The target is a phage gp6-like head-tail connector protein. The site is a largely helical surface bordered by loops, where aromatic and aliphatic side chains lie among several lysines.

Target sequence: MADETNSPRAPSTSTGVTVGDMQDYLAIDGDDDVLKSLIGYAEEDARGSIDSTIDIEIYRKLPIFNQAVRTLVDFNYYNRGALSGQQIAYPKSYQYMLNKIRWKVVGTNG

Starting antibody Fv: VH: QVQLQESGPGLVKPSQTLSLTCSFSGFSTPLDLSEVGWIRQPSGKGLEWLAHIYYRDNKKYNPSLKSRLTISKDTSKNQVSLKITSVTAADTAVYFCARSELFDEDSLSWGQGTLVTVSS VL: DIQMTQSTSSLSASVGDRVTITCRASQSIFNFLNWYQQKPGKAVKLLIYWASSLGSGVPSRFSGSGSGTDYTLTISSLQQEDFATYFCQQDFIAPFTFGQGTKLEIK

Folding the sequences together gives this model.
Amino acid sequence: MADETNSPRAPSTSTGVTVGDMQDYLAIDGDDDVLKSLIGYAEEDARGSIDSTIDIEIYRKLPIFNQAVRTLVDFNYYNRGALSGQQIAYPKSYQYMLNKIRWKVVGTNG
Amino acid sequence: QVQLQESGPGLVKPSQTLSLTCSFSGFSTPLDLSEVGWIRQPSGKGLEWLAHIYYRDNKKYNPSLKSRLTISKDTSKNQVSLKITSVTAADTAVYFCARSELFDEDSLSWGQGTLVTVSS
Amino acid sequence: DIQMTQSTSSLSASVGDRVTITCRASQSIFNFLNWYQQKPGKAVKLLIYWASSLGSGVPSRFSGSGSGTDYTLTISSLQQEDFATYFCQQDFIAPFTFGQGTKLEIK
């Protein structure tokens, strides 16, 4: 019994990853502009990998999408200086979370 | 309060097709924006995932039973159905449906299950 | 297929006890693990999803932990209503397989 009467989800407003959410997730203070840029990049990368014709606000309601965003922001935050001149594969957990979303929202194999 | 109700034949003869229906009430999200699965439990045994139907009618089946299973949504009746062809005694089980809203993974609710017995 | 093993099929404990139920996957499942509670004649209840996230309306005495192949459900202070069978399930790769269950009996 999942009861929606006390759901924490905001209606049509954003429920996506915020700078504060990432600061808590990473256990850091500051870097607001860096985190804002990394969140935006991660959302665009994830959305483009699934289906860019679906409104970002729909994705932001999916807890698994938001966890994928946090994962890529974490990856990019700690590797942004070390990635210069190298090609480093995205975390497998990010890719598996995107595949889980694709399985639900598009007609690909699961 | 949301409710899921499984409905089935109770008794089915071997080689026949088992048809199950899950009906929903109290959900605020349309069935088209939900995911619904079927799970079964033979007596004294564990749970076995059978199939799921998702957004845009995307369907997934347990590979071990895939050729025998058909899942479908009927949004006009607010129902999801499962058919299992060519049943045997091994298909005797309690059959459960489960539903979550596509955008709320902690919303998962199961029905109470319906017993189906395959016997000649 | 990914096999899920709950090494303990039956467990006895008293009200107030801390209870731990374990689940092992045959390969890494990257925290795509759910815990369910089943009581006879009642709907199965989601307790934990994504290895550690508490389901809606689930009492805080329930918690999940683990990573990789090894996962744990903990009940911090067992209550009378916690008599049930507990199943883990991986939802990483279809078929979404379940552990065989752990029946919790109160003395």
């Amino acid at each position: 019994m999942a009861d929606e009467t006390n759901s924490p989800r905001a209606p049509s407003t954003s429920t996506g990853v915020t700078v504060g959410d990432m600061q808590d997730y990473l256990a850091i203070d500051g870097d607001d502009d860096v985190l804002k840029s990394l969140i935006g990049y991660a959302e665009e990368d994830a959305r483009g990998s699934i289906d860019s014709t679906i409104d970002i606000e729909i994705y932001r309601k999916l807890p698994i999408f938001n966890q994928a965003v946090r994962t890529l922001v974490d990856f990019n935050y700690y590797n942004r200086g070390a990635l210069s001149g190298q090609q480093i594969a995205y975390p497998k957990s990010y890719q598996y979370m995107l595949n889980k979303i694709r399985w639900k929202v598009v007609g690909t194999n699961g | 309060q949301v409710q899921l109700q499984e409905s089935g034949p109770g008794l089915v003869k071997p080689s026949q097709t088992l048809s199950l229906t899950c009906s929903f009430s109290g959900f605020s999200t349309p069935l088209d924006l939900s995911e619904v699965g079927w799970i079964r439990q033979p007596s004294g045994k564990g749970l076995e995932w059978l199939a799921h139907i998702y957004y845009r009618d995307n369907k997934k089946y347990n590979p071990s039973l895939k050729s025998r299973l058909t899942i479908s949504k009927d949004t006009s009746k607010n129902q999801v159905s499962l058919k299992i062809t060519s049943v045997t005694a091994a298909d005797t089980a309690v059959y459960f449906c489960a539903r979550s809203e596509l955008f709320d993974e902690d919303s998962l609710s199961w029905g109470q299950g319906t017993l189906v017995t395959v016997s000649s | 297929d990914i096999q899920m093993t709950q090494s303990t099929s039956s467990l006895s404990a008293s009200v107030g006890d801390r209870v731990t139920i374990t689940c092992r996957a045959s390969q890494s499942i990257f925290n795509f693990l759910n815990w369910y509670q089943q009581k006879p004649g009642k709907a199965v209840k989601l307790l934990i999803y994504w290895a550690s996230s508490l389901g809606s309306g689930v009492p805080s005495r329930f918690s999940g932990s683990g990573s990789g192949t090894d996962y744990t459900l903990t009940i911090s202070s067992l209550q009378q209503e916690d008599f049930a069978t507990y199943f883990c399930q991986q939802d990483f790769i279809a078929p979404f397989t379940f552990g065989q269950g752990t029946k919790l009996e109160i003395k």

Antibody residues carry H: or L: for the heavy or light chain, target residues have no prefix, and numbering is sequential along each chain. All structures and binding outcomes are computed, with nothing measured at the bench. Each mutant is made from and compared with the working design, the best so far.

The first mutant changes H:tyrosine 54 to phenylalanine and L:tryptophan 50 to proline. The tyrosine rests against Trp103 and Lys104, and the tryptophan against Pro63, Ile64 and Gln67. The result is predicted to be about as tight a binder as the working design, which is kept. H:Phe54 retains both partners, suggesting that the hydroxyl is dispensable, while L:Pro50 loses contact in a shifted pose.

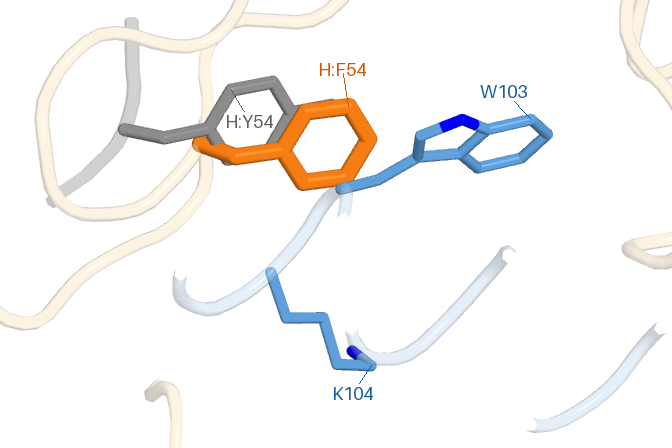
H:tyrosine 54 to phenylalanine beside Trp103 and Lys104, with the old side chain gray, the new one orange and target residues blue. In every panel, a dashed line is a polar contact in that particular model; some don't hold up in repeat predictions, and the text doesn't count them.

Next, H:tyrosine 54 to aspartate alters the same contact, alongside H:leucine 108 to valine, which has no steady partner. This mutant is expected to bind far less avidly, and cannot be placed reliably on the target. Trading a ring for a short, charged group plausibly removes packing against Trp103.

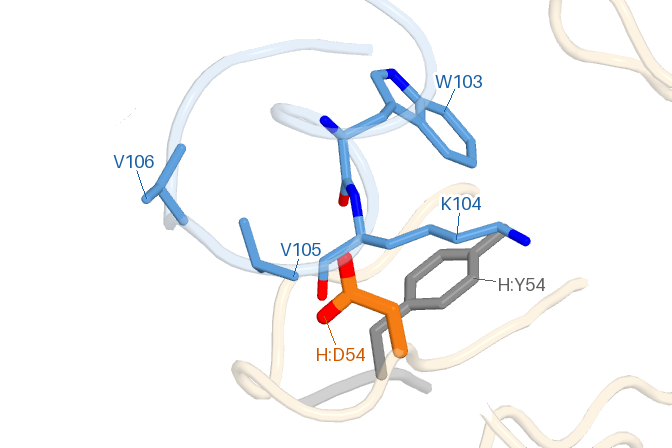
H:tyrosine 54 to aspartate, overlaid on the earlier pose near Trp103 and Lys104.

H:asparagine 58 to glutamate is paired with H:phenylalanine 103 to glutamine. The asparagine hydrogen-bonds to the backbone of Trp103 and Val106, and the phenylalanine covers Ile58, Lys61 and Leu62. Against the working design, predicted binding is far weaker, with an uncertain pose. Glutamate cannot donate asparagine's hydrogen bonds and glutamine offers less nonpolar surface, so either could be responsible.

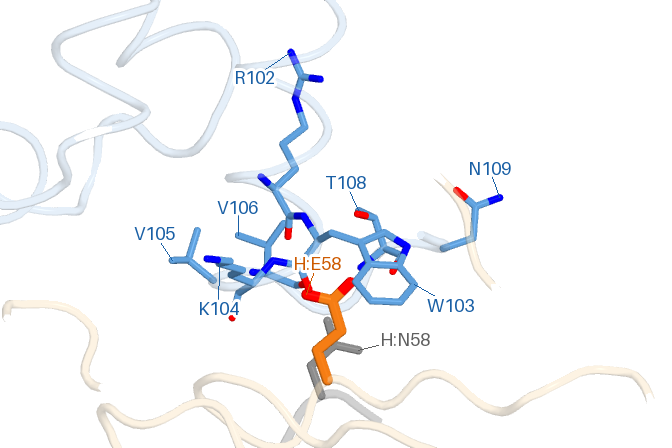
H:asparagine 58 to glutamate, overlaid on the earlier pose near Trp103 and Val106.

H:tyrosine 55 to glutamine comes with H:lysine 60 to leucine. The tyrosine touches Val105 and shares a backbone hydrogen bond with Lys104, while the lysine lies against Trp103. In this mutant, the computed association is far weaker. No dependable pose emerges, though loss of the ring beside Val105 may contribute.

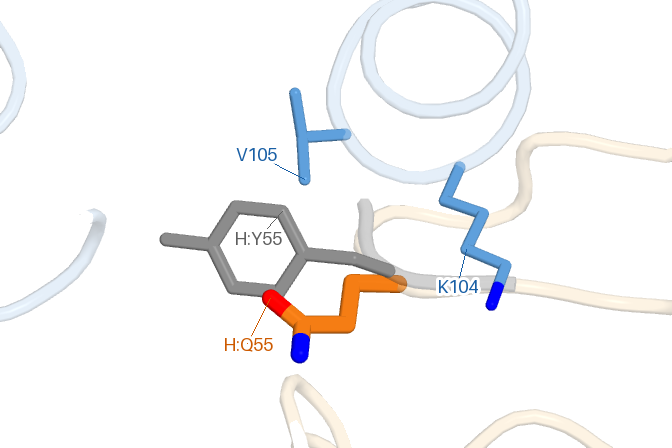
H:tyrosine 55 to glutamine, overlaid on the earlier pose near Lys104 and Val105.

H:serine 107 to lysine, at a position without steady contact, accompanies L:tryptophan 50 to phenylalanine, facing Pro63, Ile64 and Gln67. The resulting binder is modelled as about equally tight and is not adopted. The smaller ring meets Gln67 and Met97, and some heavy-chain contacts lapse as the pose moves. Tryptophan itself appears unnecessary here.

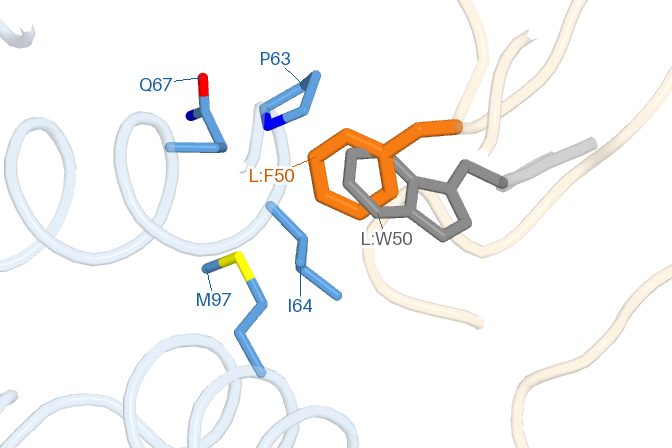
L:tryptophan 50 to phenylalanine among Pro63, Ile64, Gln67 and Met97.

H:lysine 60 to leucine, beside Trp103, returns with H:glutamate 105 to aspartate, which shortens a salt-bridge partner of Lys104. This mutant is predicted to bind more avidly and becomes the working design. H:Leu60 stays against Trp103, H:Asp105 exchanges the salt bridge for contact with Pro63, and the shifted pose costs H:Asn58 its bond to Val106. Leucine may suit the indole better than lysine does, although neither change is tested alone.

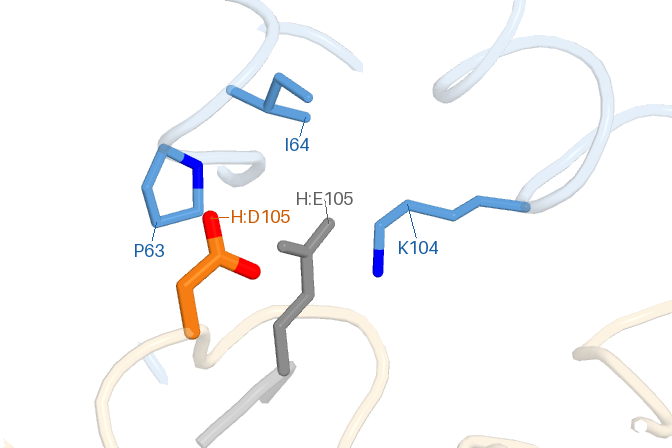
H:glutamate 105 to aspartate with Pro63, Ile64 and Lys104.

On this background, H:tyrosine 55 to glutamate replaces a contact with Val105, and L:tryptophan 50 to aspartate replaces contacts with Ile64 and Gln67. Relative to the working design, the prediction is far weaker binding, without a settled pose. Carboxylates are probably costly to bury against valine and isoleucine.

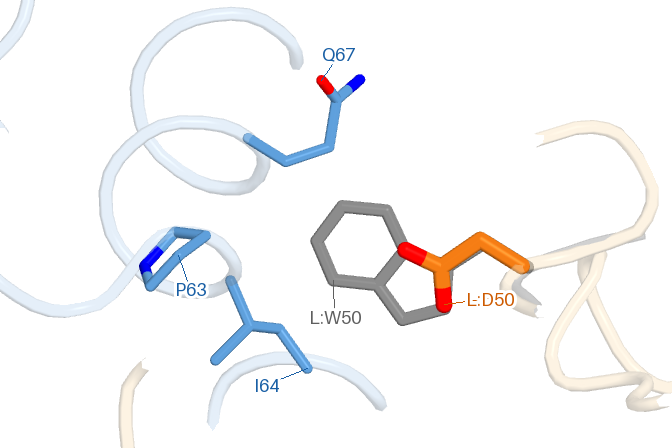
L:tryptophan 50 to aspartate, overlaid on the earlier pose near Pro63, Ile64 and Gln67.

H:tyrosine 54 to phenylalanine, against Trp103 and Lys104, is now combined with H:arginine 56 to tyrosine. The arginine hydrogen-bonds to the Val105 backbone. Here the modelled association is far weaker and the placement unreliable. Since H:Phe54 is tolerated in the first mutant, losing the arginine is the likelier cause.

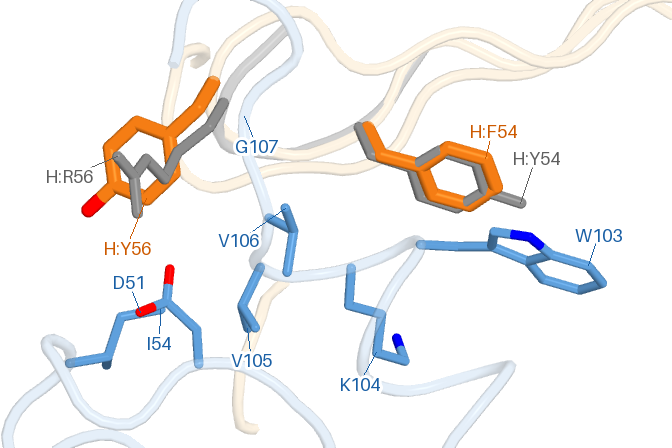
H:arginine 56 to tyrosine and H:tyrosine 54 to phenylalanine, overlaid on the earlier pose near Asp51, Trp103, Lys104 and Val105.

Another mutant joins H:glutamate 101 to valine with L:phenylalanine 30 to tyrosine. The glutamate has no stable target contact, whereas the phenylalanine touches Lys92 and Tyr96. The result is a far looser predicted binder with no trustworthy pose. A buried hydroxyl or an altered CDR-H3 shape could be responsible, but the contacts do not decide the matter.

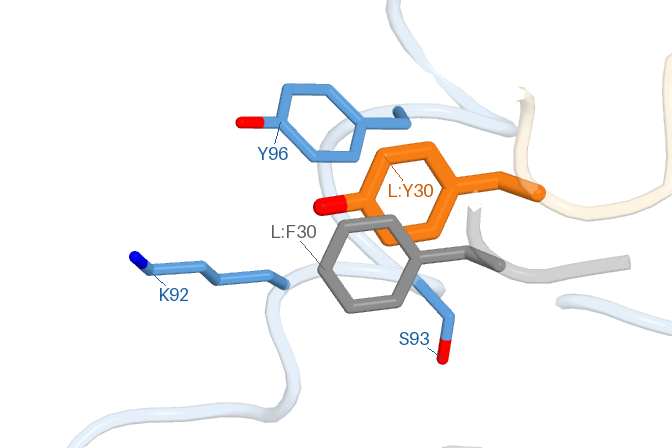
L:phenylalanine 30 to tyrosine beside Lys92, Ser93 and Tyr96.

H:glutamate 35 to aspartate and H:glutamate 101 to aspartate shorten two acids, of which only H:Glu35 engages the target, through packing and a salt bridge with Lys104. The mutant is expected to bind far less avidly, and its position is unresolved. Because charge is conserved, side-chain length seems to matter at one or both sites.

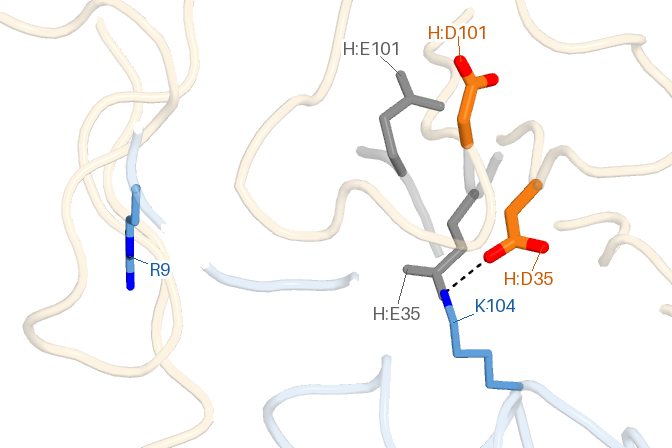
H:glutamate 35 to aspartate and H:glutamate 101 to aspartate with Arg9 and Lys104.

H:serine 28 to arginine is tested with L:aspartate 91 to tyrosine. The serine grazes Pro8, and the aspartate holds Lys100 through a salt bridge and a backbone hydrogen bond. Compared with the working design, computed binding is far weaker, with no clear pose. Removing the countercharge to Lys100 is the simplest explanation.

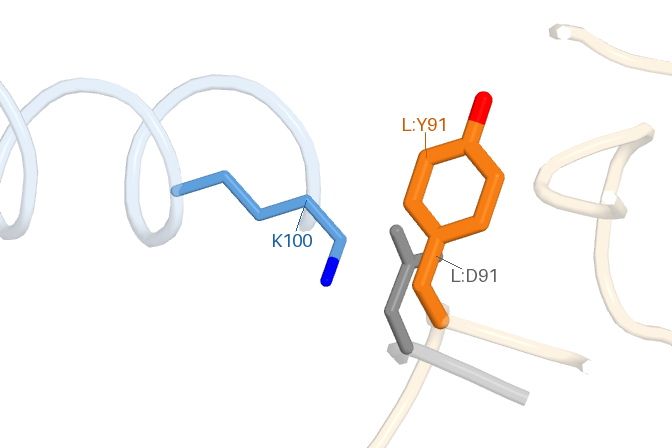
L:aspartate 91 to tyrosine beside Lys100.

H:aspartate 104 to glutamine accompanies L:phenylalanine 92 to alanine. The aspartate forms a salt bridge with Arg9, and the phenylalanine leans on Tyr96. In this mutant the predicted association is far stronger, and both changes enter the working design. H:Gln104 only brushes Pro11, L:Ala92 skims Tyr96 and Trp103, and a shift in pose brings L:Ile93 against Tyr96. Removing the bulky ring or releasing Arg9 may let the antibody settle more favorably.

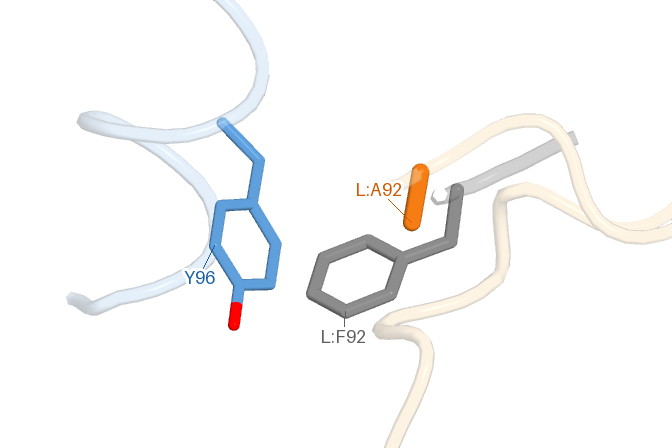
L:phenylalanine 92 to alanine beside Tyr96.

L:serine 53 to histidine alters a residue with no steady partner, while L:phenylalanine 96 to leucine alters one touching Trp103. The resulting binder is predicted to be about as tight, and neither change is retained. The histidine remains unengaged and the leucine still meets Trp103, so an aliphatic group apparently suffices.

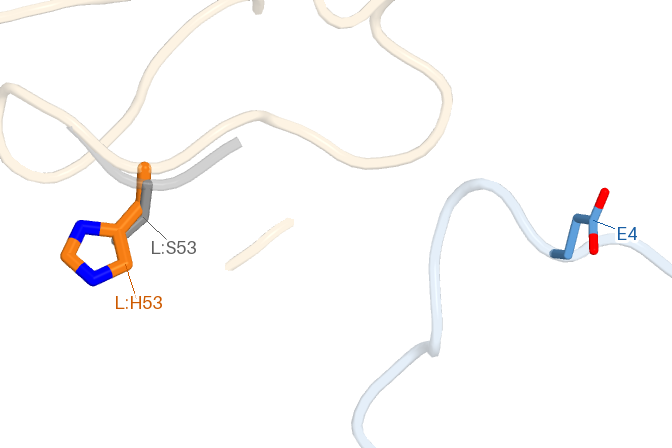
L:serine 53 to histidine with Glu4.

H:arginine 56 to tyrosine recurs with H:phenylalanine 103 to tyrosine. The arginine bonds to the Val105 backbone and touches Gly107, and the phenylalanine lies over Lys61 and Leu62. This mutant is expected to bind far less avidly. In a shifted pose both tyrosines preserve the packing, but the Val105 bond disappears, again implicating the arginine without excluding a cost from H:Tyr103.

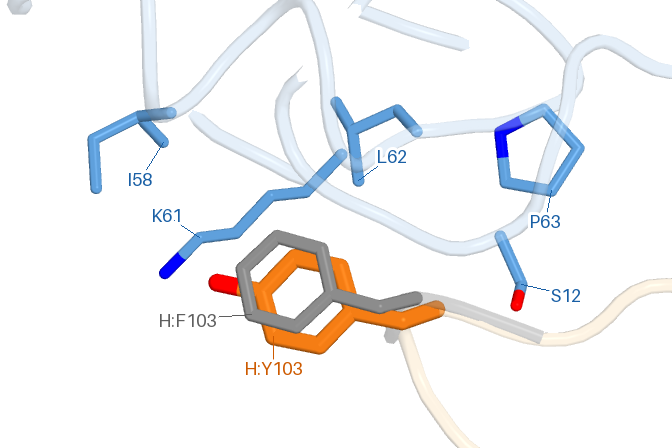
H:phenylalanine 103 to tyrosine near Ile58, Lys61 and Leu62.

H:tyrosine 55 to proline is combined with H:phenylalanine 103 to glutamine. The tyrosine now only grazes Lys104 and Val105, while the phenylalanine contacts Lys61 and Leu62. Against the working design, modelled binding is weaker. The pose moves, the proline lightly touches Trp103 and Lys104, and the glutamine keeps only Lys61. Lost nonpolar contact with Leu62 or proline's backbone constraint could explain the decline.

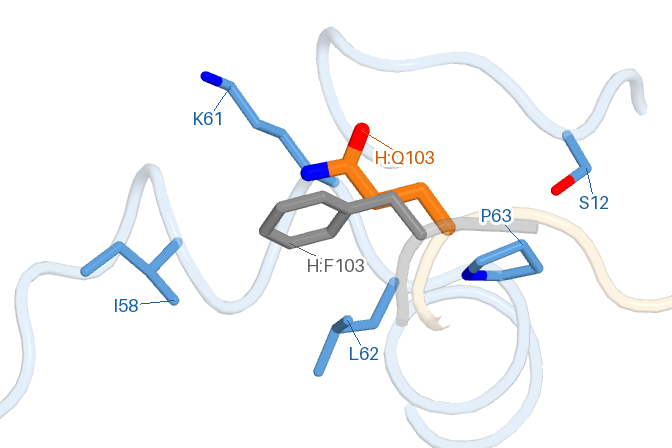
H:phenylalanine 103 to glutamine near Ile58, Lys61 and Leu62.

H:tyrosine 54 to lysine and H:arginine 56 to phenylalanine replace the ring against Trp103 and Lys104 and the partner of Val105 and Gly107. Here the computed association is far weaker, leaving the pose undefined. The new lysine may repel Lys104, and a phenylalanine side chain cannot reproduce arginine's hydrogen bonding.

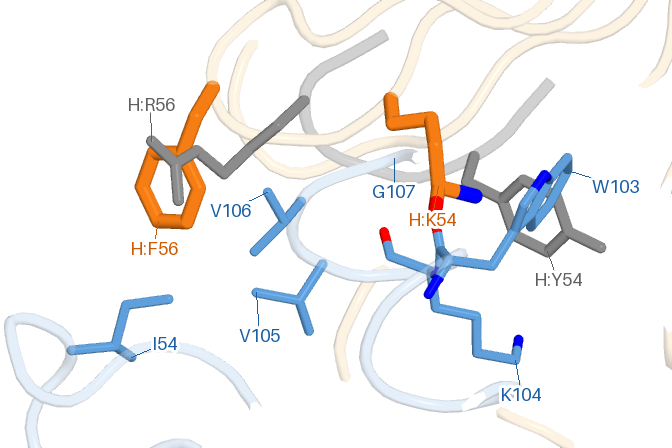
H:arginine 56 to phenylalanine and H:tyrosine 54 to lysine, overlaid on the earlier pose along Trp103 to Gly107.

H:aspartate 57 to tyrosine and L:alanine 94 to aspartate alter residues in marginal contact with Thr108 and Trp103, respectively. The result is expected to be about as tight a binder, and the working design stands. H:Tyr57 has no lasting contact and L:Asp94 only brushes Trp103, consistent with both positions being peripheral.

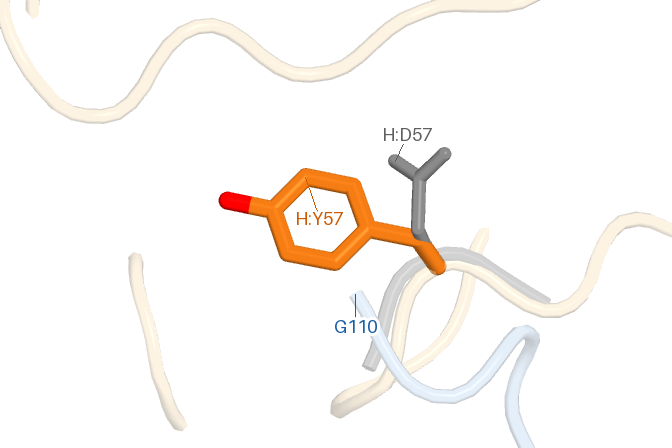
H:aspartate 57 to tyrosine with Gly110.

The best design overall carries H:lysine 60 to leucine, H:aspartate 104 to glutamine, H:glutamate 105 to aspartate and L:phenylalanine 92 to alanine. It is predicted to bind far better than the start, with moderate confidence in the modelled interface.

Final sequence: VH: QVQLQESGPGLVKPSQTLSLTCSFSGFSTPLDLSEVGWIRQPSGKGLEWLAHIYYRDNKLYNPSLKSRLTISKDTSKNQVSLKITSVTAADTAVYFCARSELFQDDSLSWGQGTLVTVSS VL: DIQMTQSTSSLSASVGDRVTITCRASQSIFNFLNWYQQKPGKAVKLLIYWASSLGSGVPSRFSGSGSGTDYTLTISSLQQEDFATYFCQQDAIAPFTFGQGTKLEIK

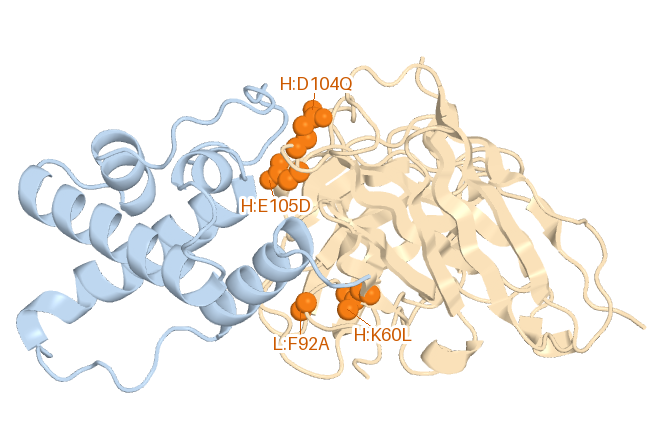
The final complex, with the target pale blue, the antibody pale orange and side chains differing from the start as orange spheres.

The predictions favor a binder that combines broad nonpolar contact with well-placed acids. H:Tyr54, H:Leu60 and L:Phe96 surround Trp103, while L:Phe30, L:Phe32 and L:Ile93 cover Tyr96, and H:Leu102 and H:Phe103 meet Leu62. H:Glu35 and L:Asp91 pair with Lys104 and Lys100, and H:Arg56 and H:Asn58 supply hydrogen bonds to the target backbone. A small residue at L:92 together with a neutral one at H:104 is favored, as is H:Leu60 together with H:Asp105, so not every salt bridge appears worth keeping.

Because the changes come in pairs, preferences at single positions remain inferences. Within that limit, the predictions argue against charge at H:54, acids at H:55 or L:50, aromatic replacements for H:Arg56, more polar substitutes for H:Phe103 or L:Phe30, and shortening H:Glu35 or removing L:Asp91.